The target was an aspartyl-phosphate phosphatase Spo0E family protein from Clostridium.

Target sequence: MYLPQKYINKEKYMNLKLRIINKELESLRALLHFLLNHKDPTDKMVVCCSQQLDEVIVKYQKIKATCKKAA

Starting nanobody, numbered sequentially: QVQLQESGGGLVQAGGSLRLSCTTSGRLSNDYAMSWFRQAPGEEREFVGAISLSGGSTDYADSVKGRFTISRDNAKNTFYLQMNSLKTEDTAVYYCAAFNLSDADPNAGPDYWGQGTQVTVSS

Computed backbone of the complex, before any changes:
Amino acid sequence: MYLPQKYINKEKYMNLKLRIINKELESLRALLHFLLNHKDPTDKMVVCCSQQLDEVIVKYQKIKATCKKAA
Amino acid sequence: QVQLQESGGGLVQAGGSLRLSCTTSGRLSNDYAMSWFRQAPGEEREFVGAISLSGGSTDYADSVKGRFTISRDNAKNTFYLQMNSLKTEDTAVYYCAAFNLSDADPNAGPDYWGQGTQVTVSS
Repeated sequence: MYLPQKYINKEKYMNLKLRIINKELESLRALLHFLLNHKDPTDKMVVCCSQQLDEVIVKYQKIKATCKKAA
Repeated sequence: QVQLQESGGGLVQAGGSLRLSCTTSGRLSNDYAMSWFRQAPGEEREFVGAISLSGGSTDYADSVKGRFTISRDNAKNTFYLQMNSLKTEDTAVYYCAAFNLSDADPNAGPDYWGQGTQVTVSS
């Protein structure tokens, strides 16, 4: 039986997803740090960036939880 | 259903530059990342880099960092891989592929793959 390329070496692709998401987390944390040096924490841009960061953290946690459960 | 199509491959001398394009047949949601892979003869597919659609953040394999750049044209559903300072070891078939970053299924890779475009770097 020939398996589709999508499902070969599943740990490889899971690690790539986490790597990509982690890069986005790094970018959002750096942006939030920059904004907080120039703006009040209640500023609309700071709040928006913080909310985006929270959304990406949820993505990361979902993948990590699925990996831990399958292990 | 989204279809991906690479273009821009060809023969180029070492030290040269080449820009690959990946066109999508429809819109991908911001939950996706567009990624590039490459496969040399007799080798497994190797991750090259990706761009997140939600924030535009980029990630690159160490072997191409500083030489390759991924960018996006939001108006045309088109993604680019700019390859500079090409080396003979960059010779491969290059694929674009779309990851759904909200899909937590550990058995799932990219949802969509292109057909590939050949890049050959001569010395």

All structures and binding effects described here were predicted by a model, not measured in the laboratory.

The first mutant, p.Ala33Asp/p.Ser57Glu in CDR1 and CDR2, left predicted binding about the same and was not kept. Glu57 reached target Lys23 and hydrogen-bonded to target Ser27, but Asp33 largely gave up alanine's contact with the nonpolar target Ile20. Gain and loss may have cancelled.

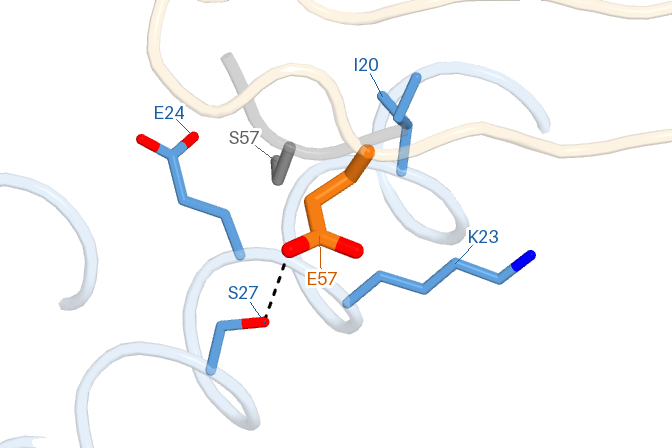
p.Ser57Glu, with the old side chain gray, the new one orange, and target Ile20, Lys23, Glu24 and Ser27 blue. Each close-up shows one of several predicted models, with close polar atoms joined by dashes; the text follows the consensus of the predictions, so the two can differ.

In CDR3, p.Ala104Glu made no appreciable difference to modelled binding. Alanine had rested against target Lys62, whereas glutamate formed no salt bridge with that lysine and only grazed target Thr66. The starting design remained the parent.

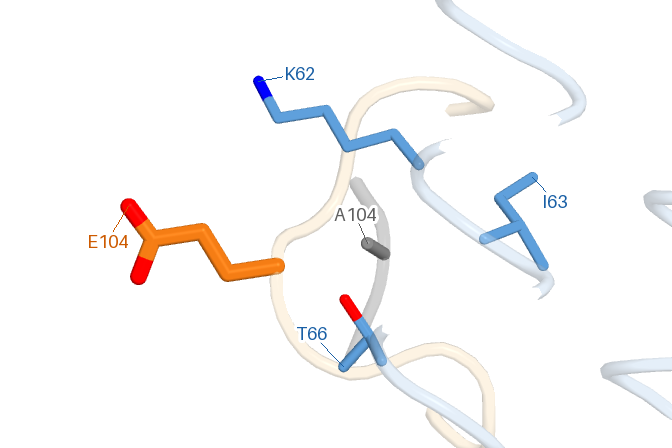
p.Ala104Glu with target Lys62, Ile63 and Thr66.

The mutant p.Ser54Asn/p.Ala108Glu was more likely to bind, by the model, and became the parent. In CDR2, Asn54 exchanged serine's hydrogen bond to target Glu24 for glancing contacts with target Glu24, Val56 and Lys59. In CDR3, Glu108 retained the backbone hydrogen bond to target Lys17. Binder Ser52 and Leu101 also settled against target Glu24 and Lys59, respectively. The benefit may have been indirect, and this mutant alone could not assign it to either substitution.

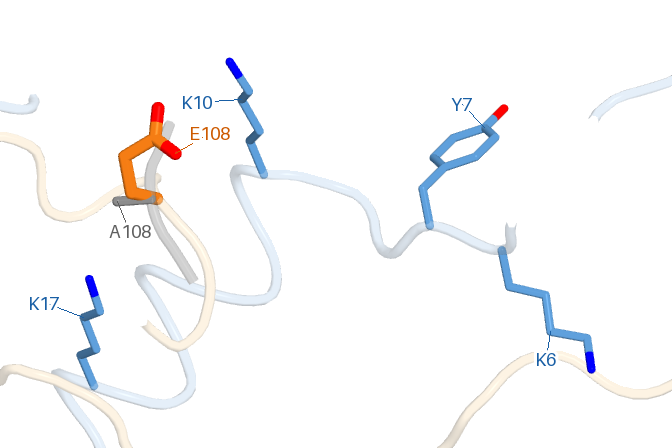
p.Ala108Glu with target Lys6, Tyr7, Lys10 and Lys17.

Predicted binding held level with p.Pro106Trp in CDR3, which was not retained. Proline's contact with target Thr66 gave way to a backbone hydrogen bond to target Lys17. That lysine also gained a bond to the backbone of binder Asn100 and lost one to binder Glu108, suggesting a loop rearrangement without net benefit.

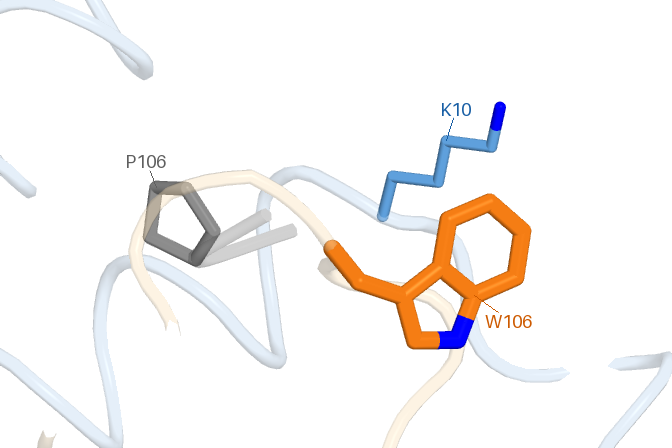
p.Pro106Trp with target Lys10, the old binder overlaid on the new pose.

The neighbouring substitution p.Asn107Trp was predicted neither to boost nor to diminish binding, and the parent stood. Asparagine had only brushed target Lys10, while tryptophan lay against target Lys10, Met14, Thr66, Cys67 and Ala70. The contacts did not explain why this broader coverage brought no advantage.

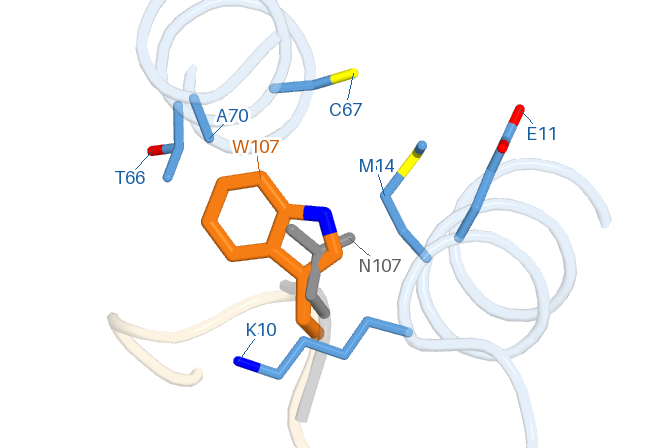
p.Asn107Trp with target Lys10, Glu11, Met14, Thr66, Cys67 and Ala70.

Together, p.Ser52His/p.Pro106Glu in CDR2 and CDR3 were predicted to diminish binding and were discarded. His52 preserved the hydrogen bond to target Glu24 and reached target Ile20, but binder Leu101 lost contact with target Ile20 and Lys59. Glu106 gave up proline's contact with target Thr66 and found no stable partner. Crowding by histidine or loss of proline's rigidity could have been responsible.

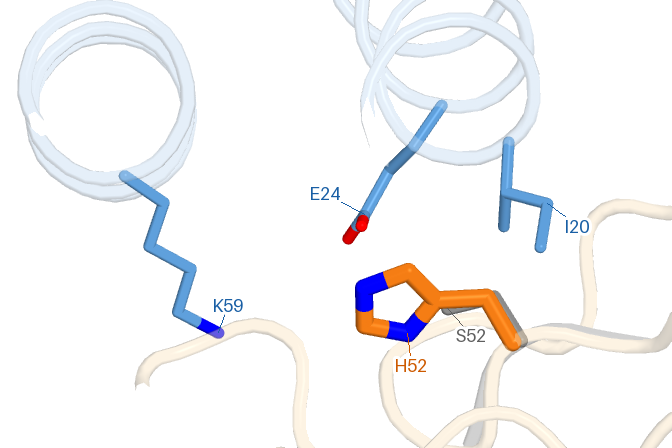
p.Ser52His with target Ile20, Glu24 and Lys59.

The CDR2 substitution p.Gly55Thr was predicted to boost binding and was carried forward. Glycine had made no lasting contact, whereas threonine nestled against target Glu24 and Leu28. Other contacts were unchanged, so the small branched side chain probably helped by covering unused helix surface.

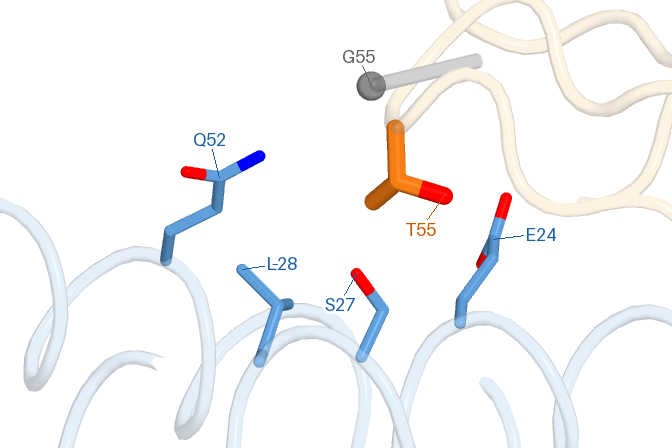
p.Gly55Thr with target Glu24, Ser27, Leu28 and Gln52.

The reversion p.Glu108Ala was about as likely to bind as the new parent, by the model, and Glu108 stayed. Both residues bonded to target Lys17 through the backbone, which needs no particular side chain. This pointed to Asn54 as the likelier source of the earlier double mutant's gain.

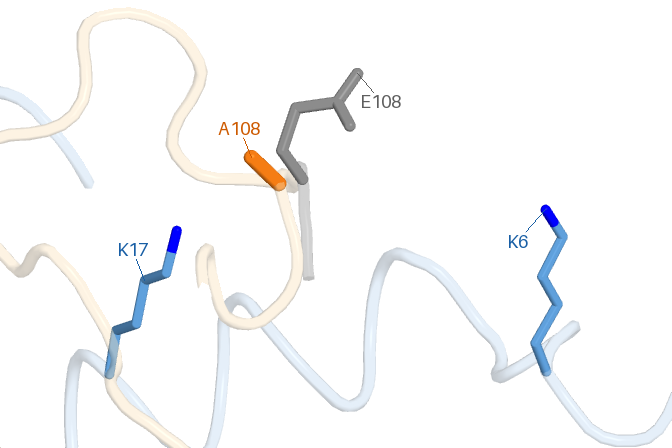
p.Glu108Ala with target Lys6 and Lys17.

With p.Asn107Arg, expected binding was essentially unaltered, and the parent was kept. The side chain moved from target Lys10 to target Tyr13, perhaps favoring an aromatic ring over another positive charge. Binder Asn100 and Asp103 gained backbone hydrogen bonds to target Lys17, while binder Glu108 lost its own.

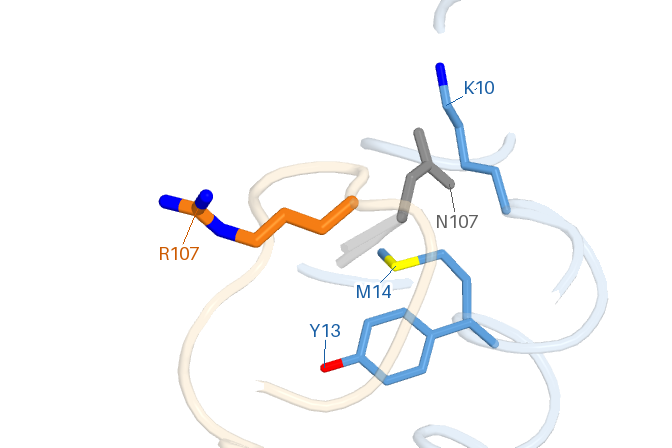
p.Asn107Arg with target Lys10, Tyr13 and Met14.

Near the start of CDR3, p.Phe99Ile made the nanobody more likely to bind, by the model, and entered the parent. Isoleucine kept phenylalanine's contacts with target Tyr13 and Lys17 but not Leu16. The backbones of binder Asn100 and Asp103 bonded to target Lys17, and framework Arg45 bonded to the backbone of target Gln5. The smaller hydrophobic residue may have let the binder seat differently. The Lys17 bonds alone seemed an insufficient explanation, having also appeared with p.Asn107Arg.

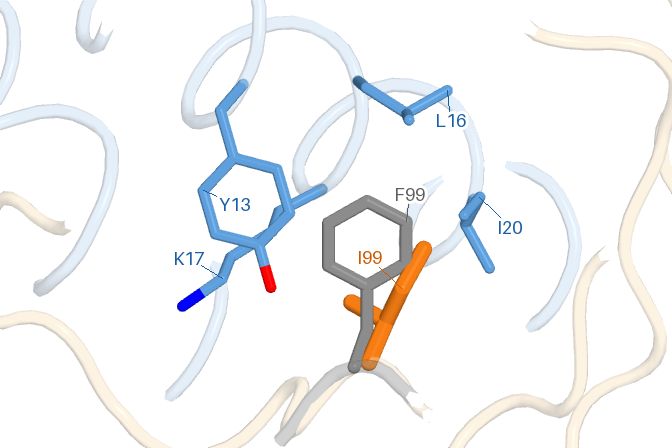
p.Phe99Ile with target Tyr13, Leu16, Lys17 and Ile20.

By the model, p.Ser52Arg was less likely to bind, and serine was retained. Arginine replaced the hydrogen bond to target Glu24 with a salt bridge and reached target Ile20 and Ile21. However, it placed positive charge near target Lys59, and binder Leu101 lost contact with target Ile20. Repulsion and bulk plausibly outweighed the salt bridge, and bulk would also fit the His52 result.

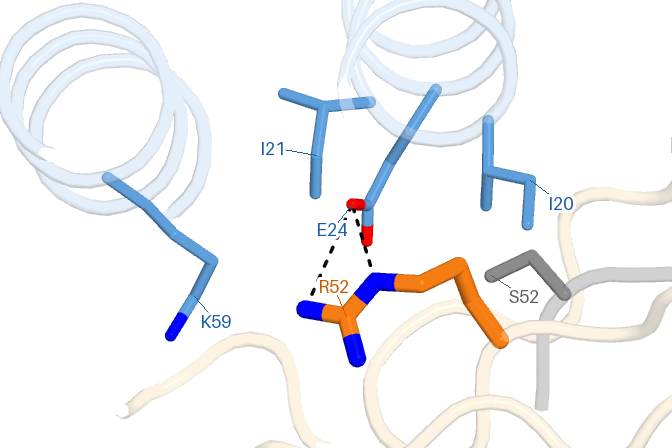
p.Ser52Arg with target Ile20, Ile21, Glu24 and Lys59.

The CDR2 substitution p.Asp59Asn had a neutral predicted effect and was not adopted. The salt bridge to target Arg19 became a hydrogen bond, and asparagine lay against target Arg19 and Ile20 as well as Lys23. The charge appeared dispensable when a polar partner for the arginine remained.

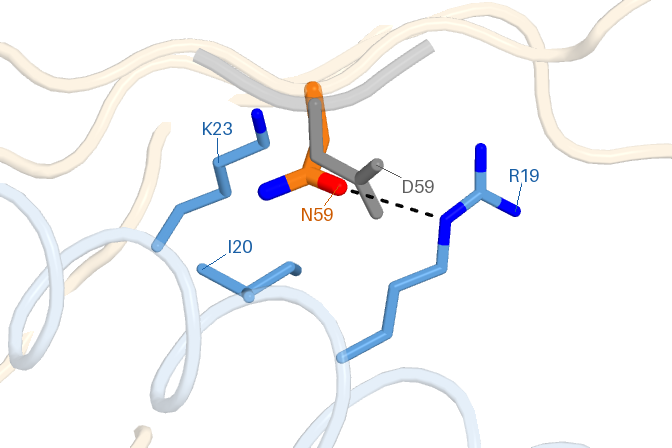
p.Asp59Asn with target Arg19, Ile20 and Lys23.

The pair p.Thr55Tyr/p.Asp111Tyr diminished predicted binding and was dropped. Tyr55 kept threonine's contacts and added target Val56, while CDR3 position 111 had no stable contact before or after. Binder Arg45 and Ser57 lost their hydrogen bonds to the target backbone, although Ser57 gained one to target Ser27. The larger ring at 55 may have shifted CDR2, but the two substitutions were not tested separately.

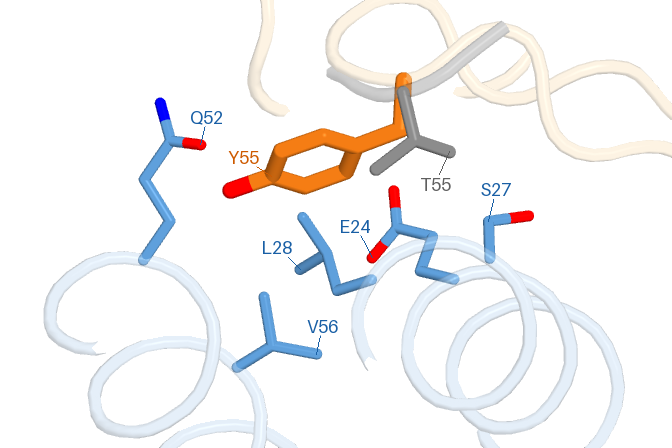
p.Thr55Tyr with target Glu24, Ser27, Leu28, Gln52 and Val56.

The mutant p.Thr55Arg/p.Pro106Val was less likely to bind than the parent, by the model, and was set aside. Arg55 touched target Leu28 but no longer Glu24, and Val106 met target Tyr13 and Met14 instead of Thr66. Hydrogen bonds from binder Ser57 to target Glu24 and from binder Ala104 to target Thr66 disappeared, so either loop could have accounted for the decline.

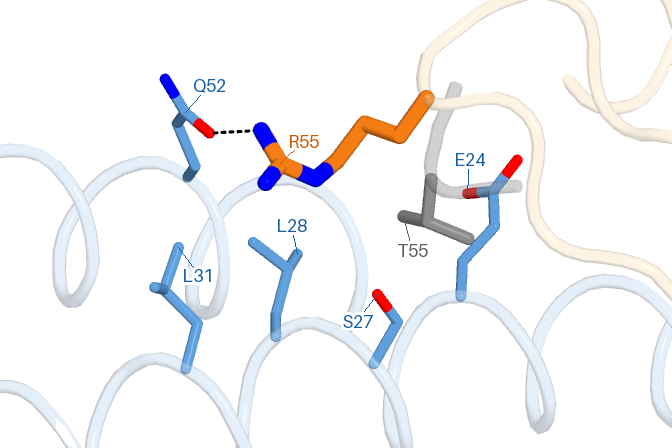
p.Thr55Arg with target Glu24, Ser27, Leu28, Leu31 and Gln52.

Introducing p.Ala104His left modelled binding where it was, and alanine remained. Both residues lay against target Lys62 and Ile63 and made a backbone hydrogen bond to target Thr66, so the ring apparently added little.

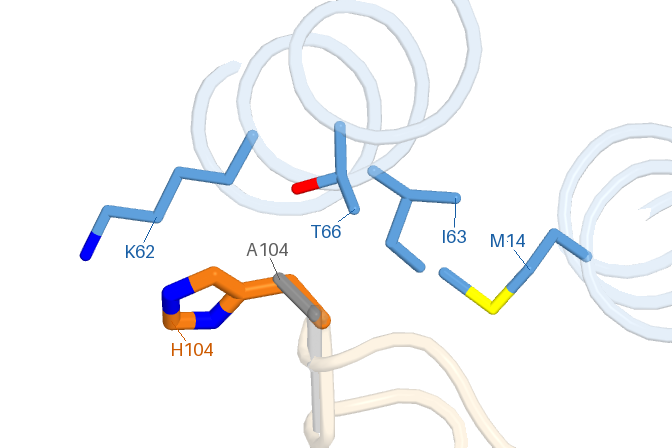
p.Ala104His with target Met14, Lys62, Ile63 and Thr66.

Repeated in the Ile99 parent, p.Glu108Ala again had no clear effect on predicted binding and was not kept. Glutamate's contact with target Lys10 gave way to a faint one with target Tyr13. New contacts of binder Ala33 with target Ile20 and binder Pro110 with target Ile8 may have compensated.

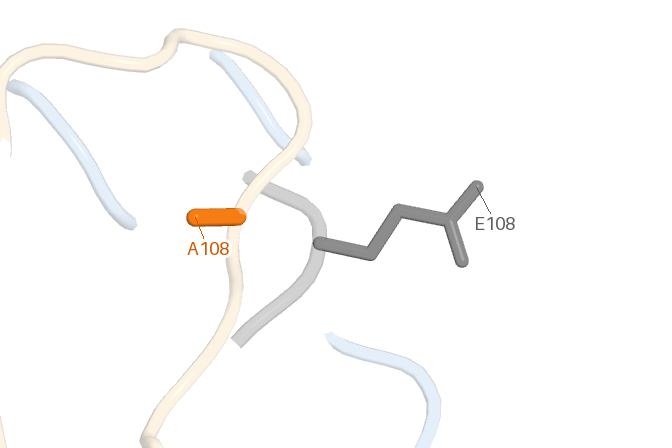
p.Glu108Ala, the old binder overlaid on the new pose, with no target residue near enough to draw.

The mutant p.Asp111Leu was neither more nor less likely to bind, by the model, and the parent was retained. Neither side chain engaged the target steadily. Framework Arg45 traded its bond to target Gln5 for contact with target Tyr7, suggesting that this bond was replaceable.

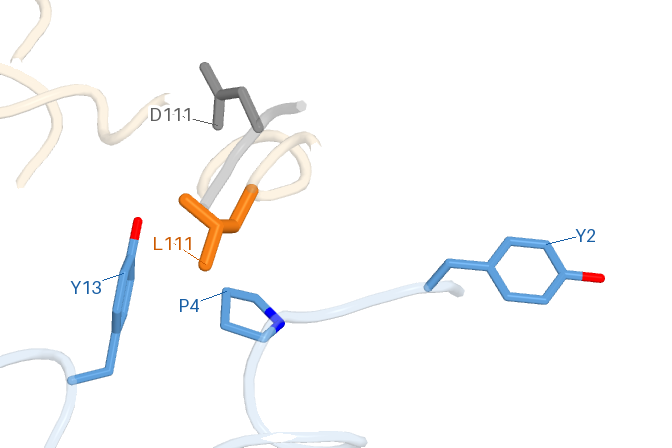
p.Asp111Leu with target Tyr2, Pro4 and Tyr13.

The best design in the series carried p.Ser54Asn/p.Gly55Thr/p.Phe99Ile/p.Ala108Glu. By the model, it was far more likely to bind than the starting nanobody, and its interface was predicted with confidence.

Final sequence: QVQLQESGGGLVQAGGSLRLSCTTSGRLSNDYAMSWFRQAPGEEREFVGAISLNTGSTDYADSVKGRFTISRDNAKNTFYLQMNSLKTEDTAVYYCAAINLSDADPNEGPDYWGQGTQVTVSS

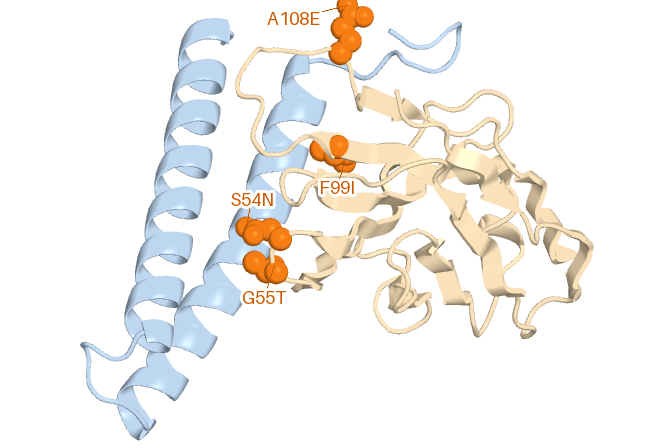
The final complex, with the target pale blue, the binder pale orange and side chains that differ from the start as orange spheres.

Overall, the predictions favored compact CDR2 side chains against this largely helical target: Ser52 hydrogen-bonding to target Glu24, Asn54 to target Gln52, and Thr55 covering target Glu24 and Leu28. Either Asp or Asn at binder position 59 served as a polar partner for target Arg19. In CDR3, they favored isoleucine over phenylalanine at 99, against target Tyr13 and Lys17, with the loop backbone bonding to that lysine. Binder Leu101 supplied hydrophobic cover for target Ile20 and Ile21, as framework Phe37 and Phe47 did for target Leu16, although these were never varied.

The substitutions tried singly at binder positions 104, 106, 107, 108 and 111 offered no predicted advantage, even when they enlarged the contact surface. The predictions argued against arginine at 52 and, less certainly because they came in double mutants, against histidine at 52 and tyrosine or arginine at 55.